Editing a minibinder against the N-terminal domain of DnaA

The target is a Bacillaceae protein containing a DnaA N-terminal domain. Its site is largely helical, with aromatic and aliphatic side chains bordered by polar and charged ones.

Target sequence: MNDIFDKNNIFEFWEKALDEIRKSISKPSFDTWIAPLTAHVEDQTIIITTQNDISKDWVEERYKPLLLEKIKEVGGRDFVIKIVSSETLDEEKNLSFTSRIKGLDQNQALGYFLLACKDANVPEETIKEVYKNMKWYFDMKSREDAEEEGHKWFRSLIKS

The starting binder, 63 residues long: SKEEVLEKILEILEKLDNGMSLEEVIDAIMAYLYQEAQKNGDFAPYFIAIEILQKIEKADKKQ

This is the structural model for those sequences.
């Protein structure tokens, strides 16, 4: 009756897994790569959080099989794990929060677009068409995809 | 510079216990370099070291 998906059980489970890993690798490696890891459960998956993207890349490449092995040894069955970075999570929150402060919401972006069109004497019918298309893209593309794809296209345009 | 990173790698090697496998040595070196990079706020030496040490690890596997 020891279900690790009970919040209290996952903490004790994780401590046991860390102890087994400590026995398997050198102290510098454990203290640097493994000891800082935390674990929680989400949707039947054990989510292992690293301090940053650099640690995530290293742990995922070099320690994921060991993590799976020791988690299986402690838990008595196979588990699904996912390795995530707190830096990526914090950057996503910070980019979302910072994007709301430094970046623009949709209405603010449209406002700057309209002012720039006014200054550049863009024809009214063109302004209306682009404005409509921007609103469509807000619904159809994530901020990240629009940023990447739009600038990729623009860079290819000015190279020619 | 690669030369500065190589010197640091050699300094770390002198600290490691005898009898470690190549994989264990690489993991330990990178652990020390990671901690130094966090302290200094500069990961360029860490990434240079990865490139060097991965090449050494691949060459060892060919034997």
């Amino acid at each position: 009756m020891n279900d690790i998906f009970d919040k209290n059980n996952i903490f004790e489970f994780w401590e046991k897994a860390l102890d087994e890993i400590r026995k398997s690798i050198s102290k510098p490696s454990f203290d640097t790569w493994i000891a800082p890891l935390t674990a929680h459960v989400e949707d039947q998956t054990i989510i292992i959080t690293t301090q940053n993207d650099i640690s995530k890349d290293w742990v995922e490449e070099r320690y994921k099989p060991l993590l799976l092995e020791k988690i299986k040894e402690v838990g008595g069955r196979d588990f699904v794990i996912k390795i995530v970075s707190s830096e990526t999570l914090d950057e996503e929150k910070n980019l979302s929060f910072t994007s709301r402060i430094k970046g623009l919401d949709q209405n603010q972006a449209l406002g700057y677009f309209l002012l720039a069109c006014k200054d550049a004497n863009v024809p009214e019918e063109t302004i209306k068409e682009v404005y409509k298309n921007m609103k469509w893209y807000f619904d159809m593309k994530s901020r990240e995809d629009a940023e990447e794809e739009g600038h990729k296209w623009f860079r290819s345009l000015i190279k020619s | 510079s690669k030369e500065e990173v190589l010197e640091k790698i050699l300094e770390i090697l002198e600290k490691l216990d005898n009898g470690m496998s190549l994989e264990e040595v690489i993991d330990a070196i990178m652990a020390y370099l990671y901690q130094e990079a966090q302290k200094n706020g500069d990961f360029a030496p860490y990434f240079i070291a990865i490139e060097i040490l991965q090449k050494i690890e691949k060459a060892d596997k060919k034997q």

Binder helices 2 and 3 lie against target W33, I54 and W58, with acidic side chains reaching target R62. Each round edits the template, the best binder so far. All structures and effects here are computed, and none is confirmed by experiment.

1. The edits are L10R in helix 1, D17P in a loop and Q54R in helix 3, all replacing residues without steady target contact. Predicted affinity is essentially unchanged, and the template stays. Binder R54 forms a salt bridge with target E61, but a new charge pair evidently does not guarantee a gain.

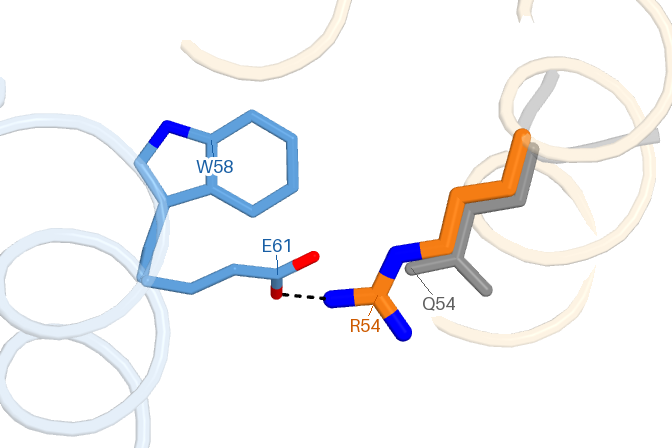
Q54R beside target W58 and E61, with the old side chain gray, the new one orange and target residues blue. Each close-up shows one of several predicted models, with close polar atoms joined by dashes; the text counts only contacts that most of the models share.

2. Q54R returns with Q38M, which replaces a helix 2 glutamine that grazes target Q51 and N52. The variant is predicted to bind more tightly and becomes the template. Binder R54 again pairs with target E61, while M38 only brushes target N52. Neither edit can be credited alone.

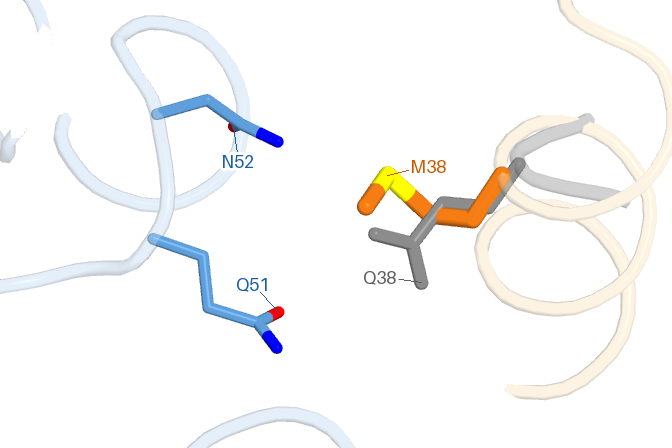
Q38M near target Q51 and N52.

3. M38A trims the methionine near target N52, and Y46V replaces a helix 3 ring resting on target W33 and I54. Predicted affinity decreases, so both are dropped. A38 has no steady contact, V46 reaches only target I54, and packing shifts elsewhere. Valine is probably too short to span both of the tyrosine's partners.

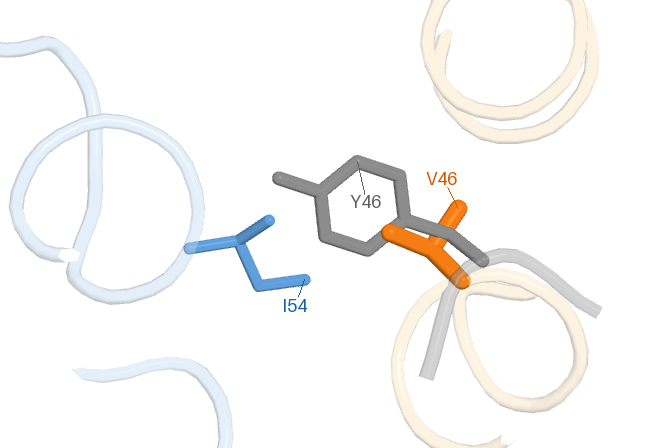
Y46V at target I54, with the old binder laid onto the new pose.

4. E23D and I26T alter helix 2 residues that skim target R62, and R54S replaces the partner of target E61. The set is predicted to weaken binding and is discarded. D23 gains a salt bridge to target R62, T26 grazes target W58 and R62, and S54 loses the bridge. Binder E57 now sits near target E61, so repulsion may contribute.

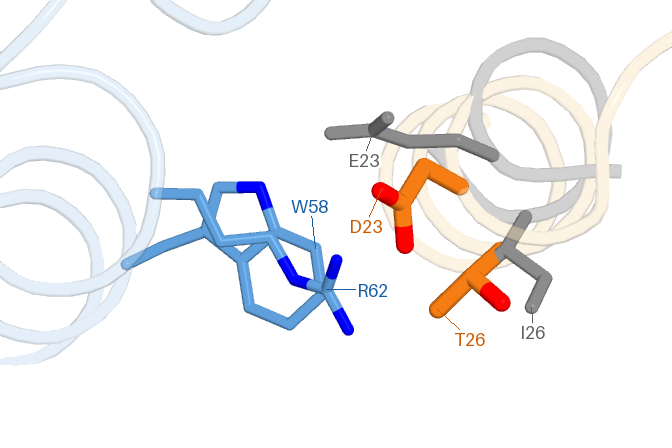
I26T and E23D near target W58 and R62.

5. E23S and M38Q change residues in glancing contact with target R62 and N52, respectively. Predicted binding is about the same, and the template stands. S23 still skims target R62, and Q38 brushes target Q51 and N52. Methionine therefore seems dispensable at position 38.

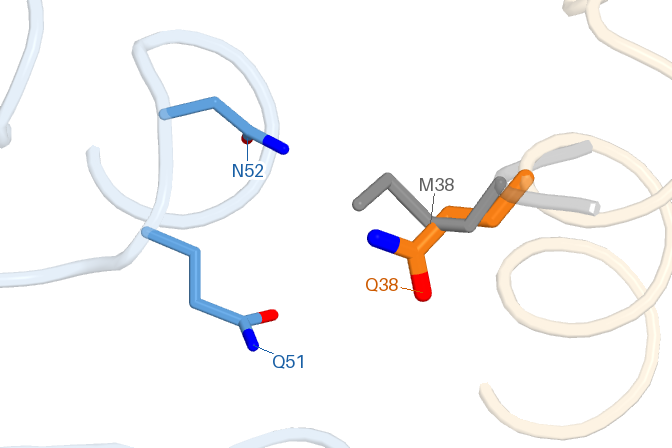
M38Q beside target Q51 and N52.

6. Y34Q replaces a helix 2 tyrosine that lies against target T32, W33, I54 and S55 and hydrogen-bonds to target Q51 and N52. In helix 3, F47E replaces a ring on target I54, and E57R reverses a charge paired with target R62. Predicted affinity decreases sharply, and the edits are dropped. The variant cannot be placed reliably on the target; lost aromatic packing and charge repulsion are both plausible causes.

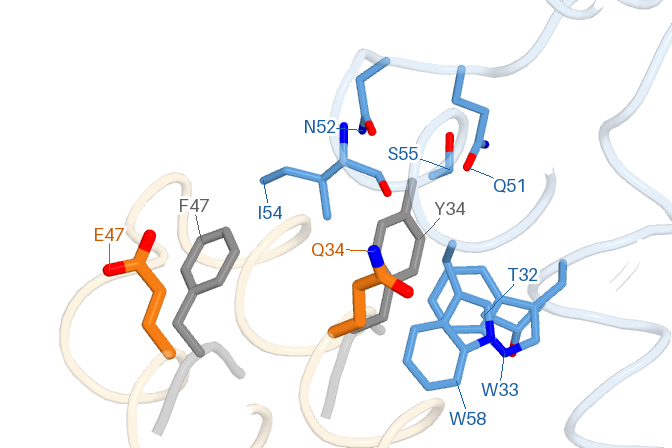
Y34Q and F47E laid onto the earlier pose, near target W33, N52, I54 and W58.

7. A28I enlarges a helix 2 residue that just reaches target S26 and S29, while K62R changes a helix 3 residue with no steady contact. The pair is predicted to strengthen binding and enters the template. Binder I28 settles against target S26 and P28, and binder E23 gains a backbone hydrogen bond with target R62. The new arginine finds no partner, making added packing the likelier explanation.

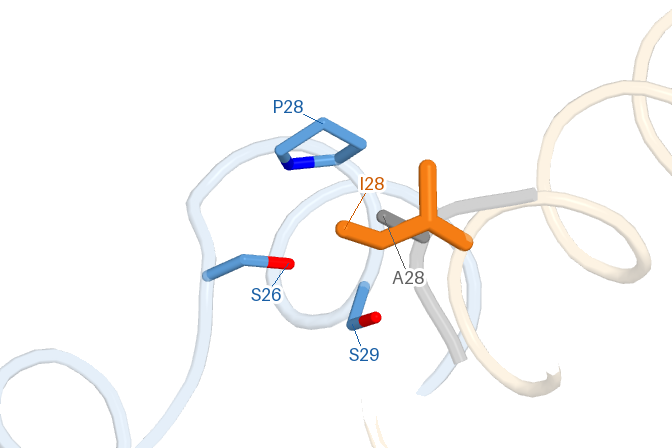
A28I among target S26, P28 and S29.

8. K2R and K15R swap helix 1 lysines that lie off the interface. Predicted affinity holds steady, and neither is kept. The arginines also lack steady contacts and preserve the charge, which probably explains the result.

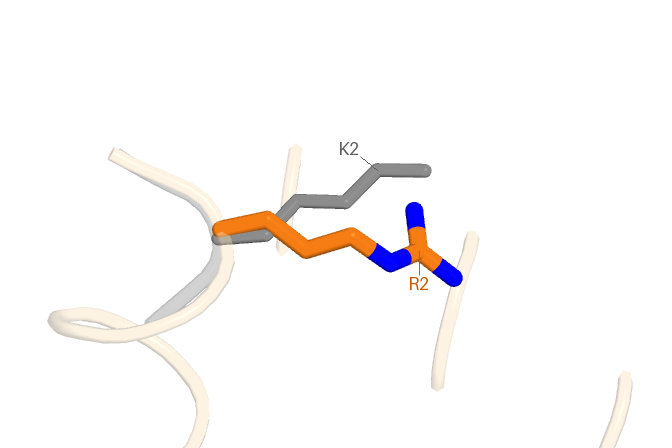
K2R, with no target residue close enough to draw.

9. I28V shortens the side chain on target S26 and P28, and E57D shortens the one paired with target R62. This variant is predicted to bind more weakly and is set aside. V28 retains only target P28, and D57 loses the salt bridge. Both edits preserve chemical character, suggesting that reach matters at one or both positions.

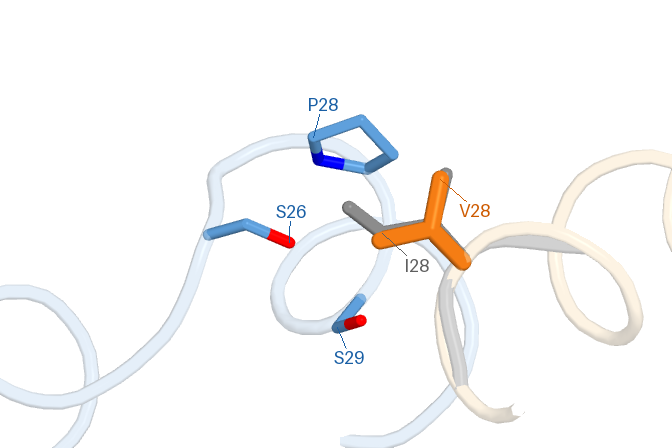
I28V near target S26, P28 and S29.

10. N40R changes a helix 2 residue without a target partner, and R54D reverses the charge facing target E61. There is little change in predicted affinity, so the template remains. Neither new residue holds a contact, and binder D27 trades its bridge to target R62 for hydrogen bonds to target S29 and W58. The bridge from position 54 appears optional.

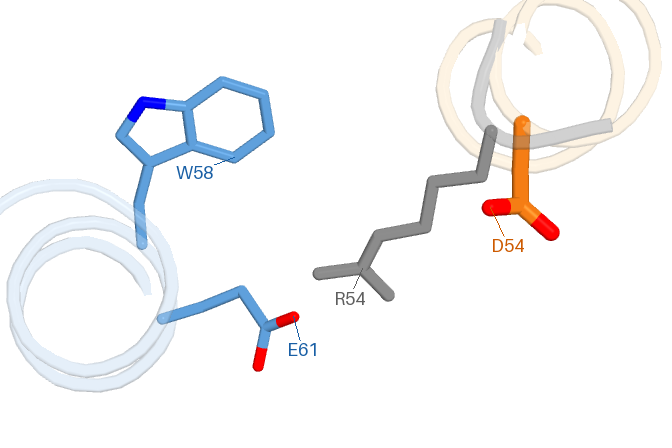
R54D beside target W58 and E61.

11. A31L enlarges a helix 2 alanine tucked against target T32 and W33, and Y46W enlarges the ring on target W33 and I54. The design is predicted to bind far more weakly and is dropped. L31 meets target P28 and T32, W46 adds target W58, and binder D27 loses its hydrogen bonds with target W33 and Y63. The extra bulk may push a close-fitting interface out of position.

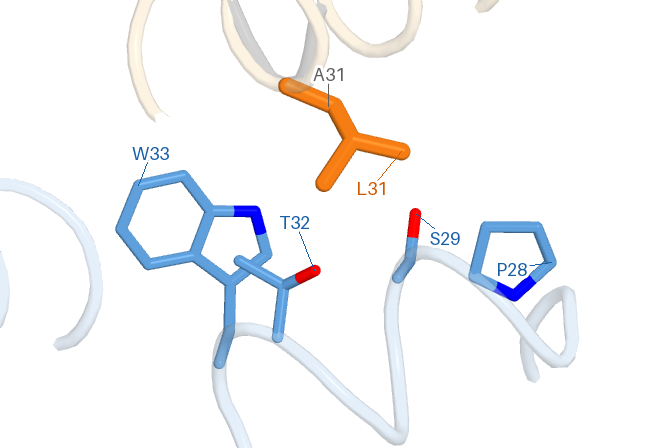
A31L near target P28, T32 and W33, with the old binder laid onto the new pose.

12. Y32E replaces a helix 2 tyrosine currently without steady contact, and R54Y replaces the partner of target E61. Predicted affinity stays level, and neither edit is kept. E32 remains unengaged, while Y54 lies against target I101 and K102 and hydrogen-bonds to the I101 backbone. These contacts may add little, or merely offset those lost.

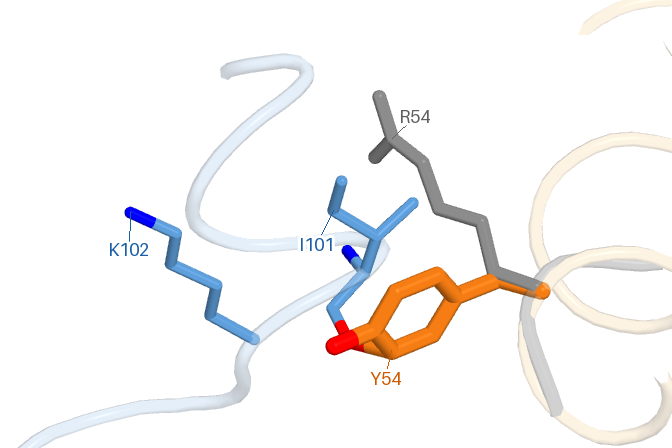
R54Y at target I101 and K102, with the old binder laid onto the new pose.

13. D27L replaces a helix 2 aspartate that bridges to target R62 and hydrogen-bonds with target W33 and Y63. Y46W again changes the ring on target W33 and I54. Together they are predicted to weaken binding greatly and are discarded. No dependable pose emerges. Leucine cannot supply the aspartate side chain's polar bonds, though the tryptophan may share responsibility.

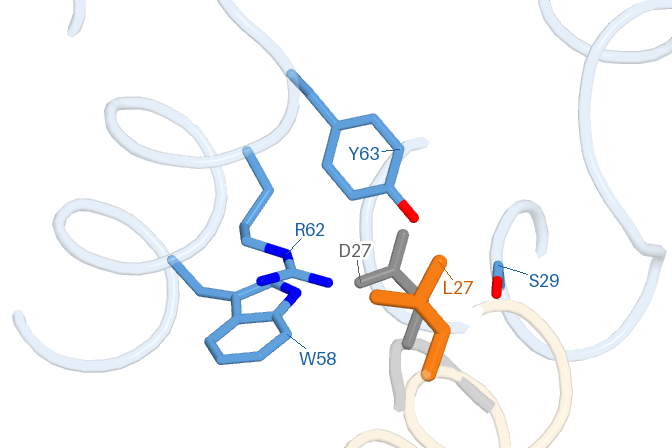
D27L laid onto the earlier pose, among target S29, W58, R62 and Y63.

14. Y34L replaces the tyrosine spanning target W33, N52 and their neighbors, Q35T shortens a hydrogen-bond partner of target T32, and F47I replaces a ring on target I54. Predicted affinity decreases steeply, leaving the template in place. The binder's placement is uncertain. As in round 6, positions 34 and 47 both lose their rings, suggesting that hydrophobicity alone may not suffice.

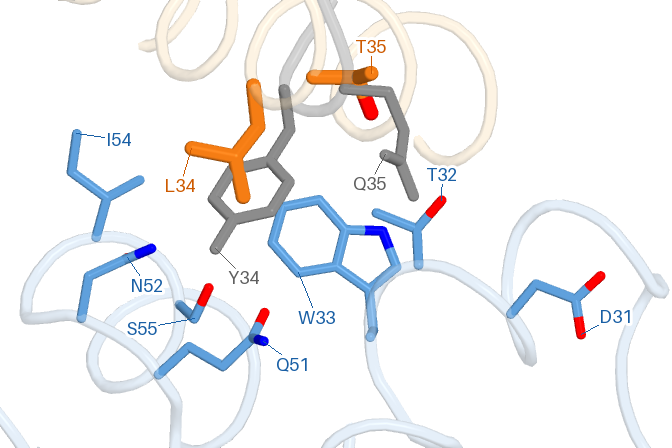
Y34L and Q35T near target T32, W33, Q51, N52 and I54.

15. E23K reverses a charge beside target R62, A31R replaces the alanine on target T32 and W33, and Y46S removes the ring on target W33 and I54. Much weaker binding is predicted, and none is kept. K23 sits near the like-charged target R62, S46 loses contact, and R31 meets target P28, S29 and T32 but not W33. Repulsion, lost packing and crowding could all contribute.

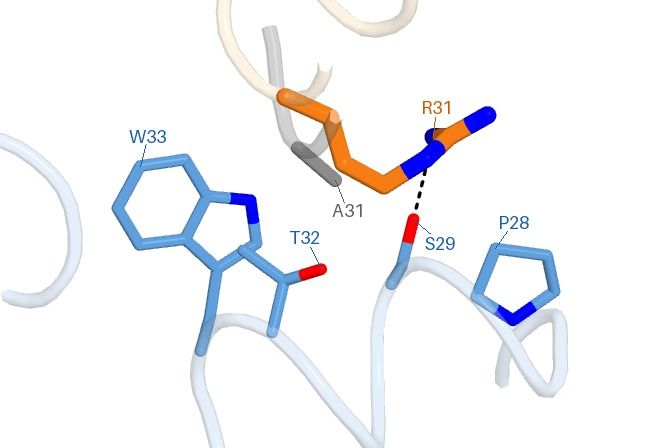
A31R among target P28, S29, T32 and W33.

16. E24D shortens a helix 2 residue grazing target S26, and R54K swaps the arginine paired with target E61. The variant is predicted to bind about as tightly, so the template stays. D24 has no steady contact and K54 preserves the salt bridge, consistent with mild changes at tolerant positions.

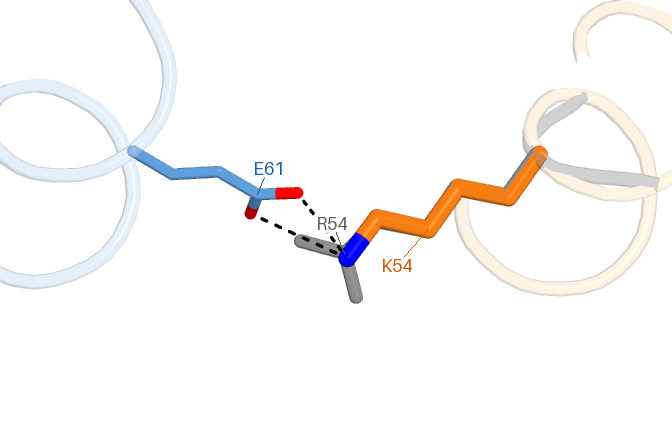
R54K at target E61, with the old binder laid onto the new pose.

17. S1G changes the binder's unengaged N-terminus, and E23P replaces the glutamate sharing a backbone hydrogen bond with target R62. Predicted affinity increases, and both join the template. G1 has no steady contact and P23 only skims target R62, but binder D27 exchanges its salt bridge for hydrogen bonds to target S29, W33 and W58. Proline may subtly reposition helix 2, although a similar D27 shift brings no gain in round 10.

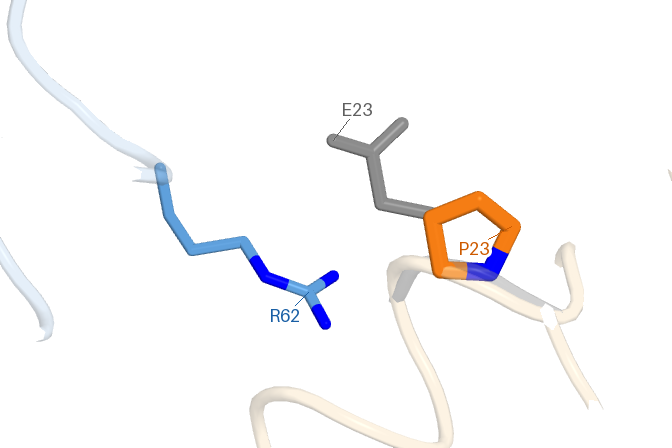
E23P beside target R62, with the old binder laid onto the new pose.

18. I50L reshapes a helix 3 side chain resting on target W58, while L10R and K58E change residues off the interface. The combination is predicted to bind more tightly and is carried forward. L50 still rests on target W58, and binder R10 and E58 stay unengaged, so the contacts do not explain the gain.

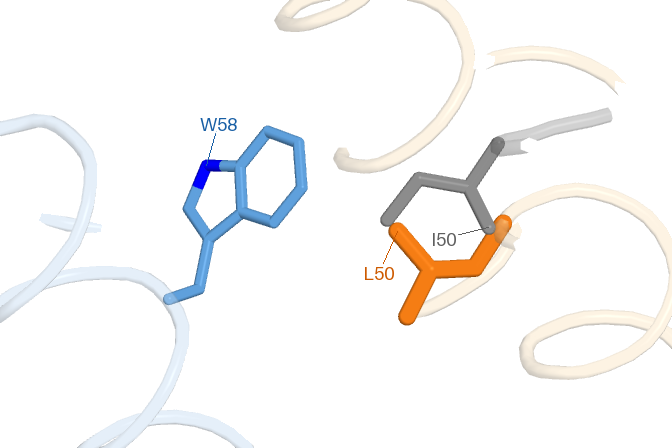
I50L against target W58.

19. M30V in helix 2 and F43Y in helix 3 alter residues lying on target W58 and I54, respectively, and E57Y replaces the acid paired with target R62. The edits are predicted to weaken binding severely and are dropped. Without a reliable pose, disturbed packing and loss of the salt bridge remain only possible causes.

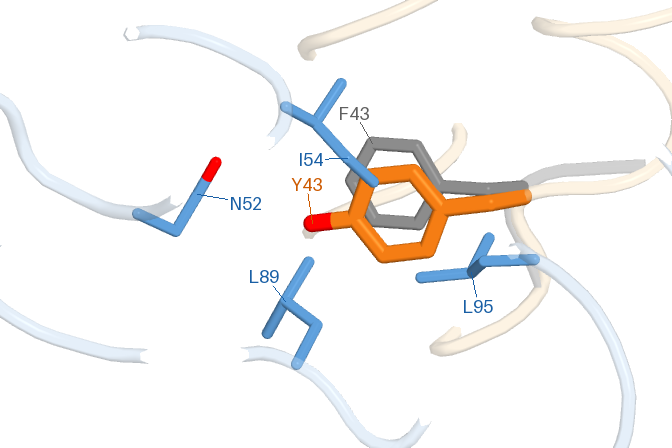
F43Y laid onto the earlier pose, near target N52, I54, L89 and L95.

The best design is the template from round 18, predicted to bind far more tightly than the start. It carries S1G, L10R, E23P, A28I, Q38M, I50L, Q54R, K58E and K62R.

Final sequence: GKEEVLEKIREILEKLDNGMSLPEVIDIIMAYLYQEAMKNGDFAPYFIALEILRKIEEADKRQ

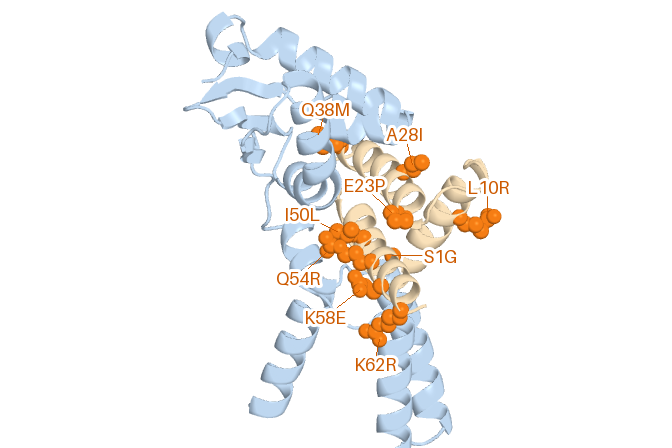
The final complex, with the target pale blue, the binder pale orange and side chains that differ from the start as orange spheres.

The predictions favor a binder that covers target W33 and I54 with aromatic side chains: Y34, F43, Y46 and F47, with Y34 also hydrogen-bonding to target Q51 and N52. Binder M30 and L50 provide nonpolar cover for target W58, I28 reaches target S26, and a small A31 fits against target T32 and W33. Around this patch, the favored polar residues are binder D27 for target S29, W33, W58 and Y63, Q35 for target T32, and the long acidic E57 for target R62. Binder position 54 tolerates varied chemistry, and proline suits position 23.

Because the edits come in groups, these individual preferences are inferences. Taken together, the predictions favor keeping the aromatic rings and avoiding bulk at binder position 31, a smaller or larger side chain at 46, and the removal or shortening of the acids at 27 and 57.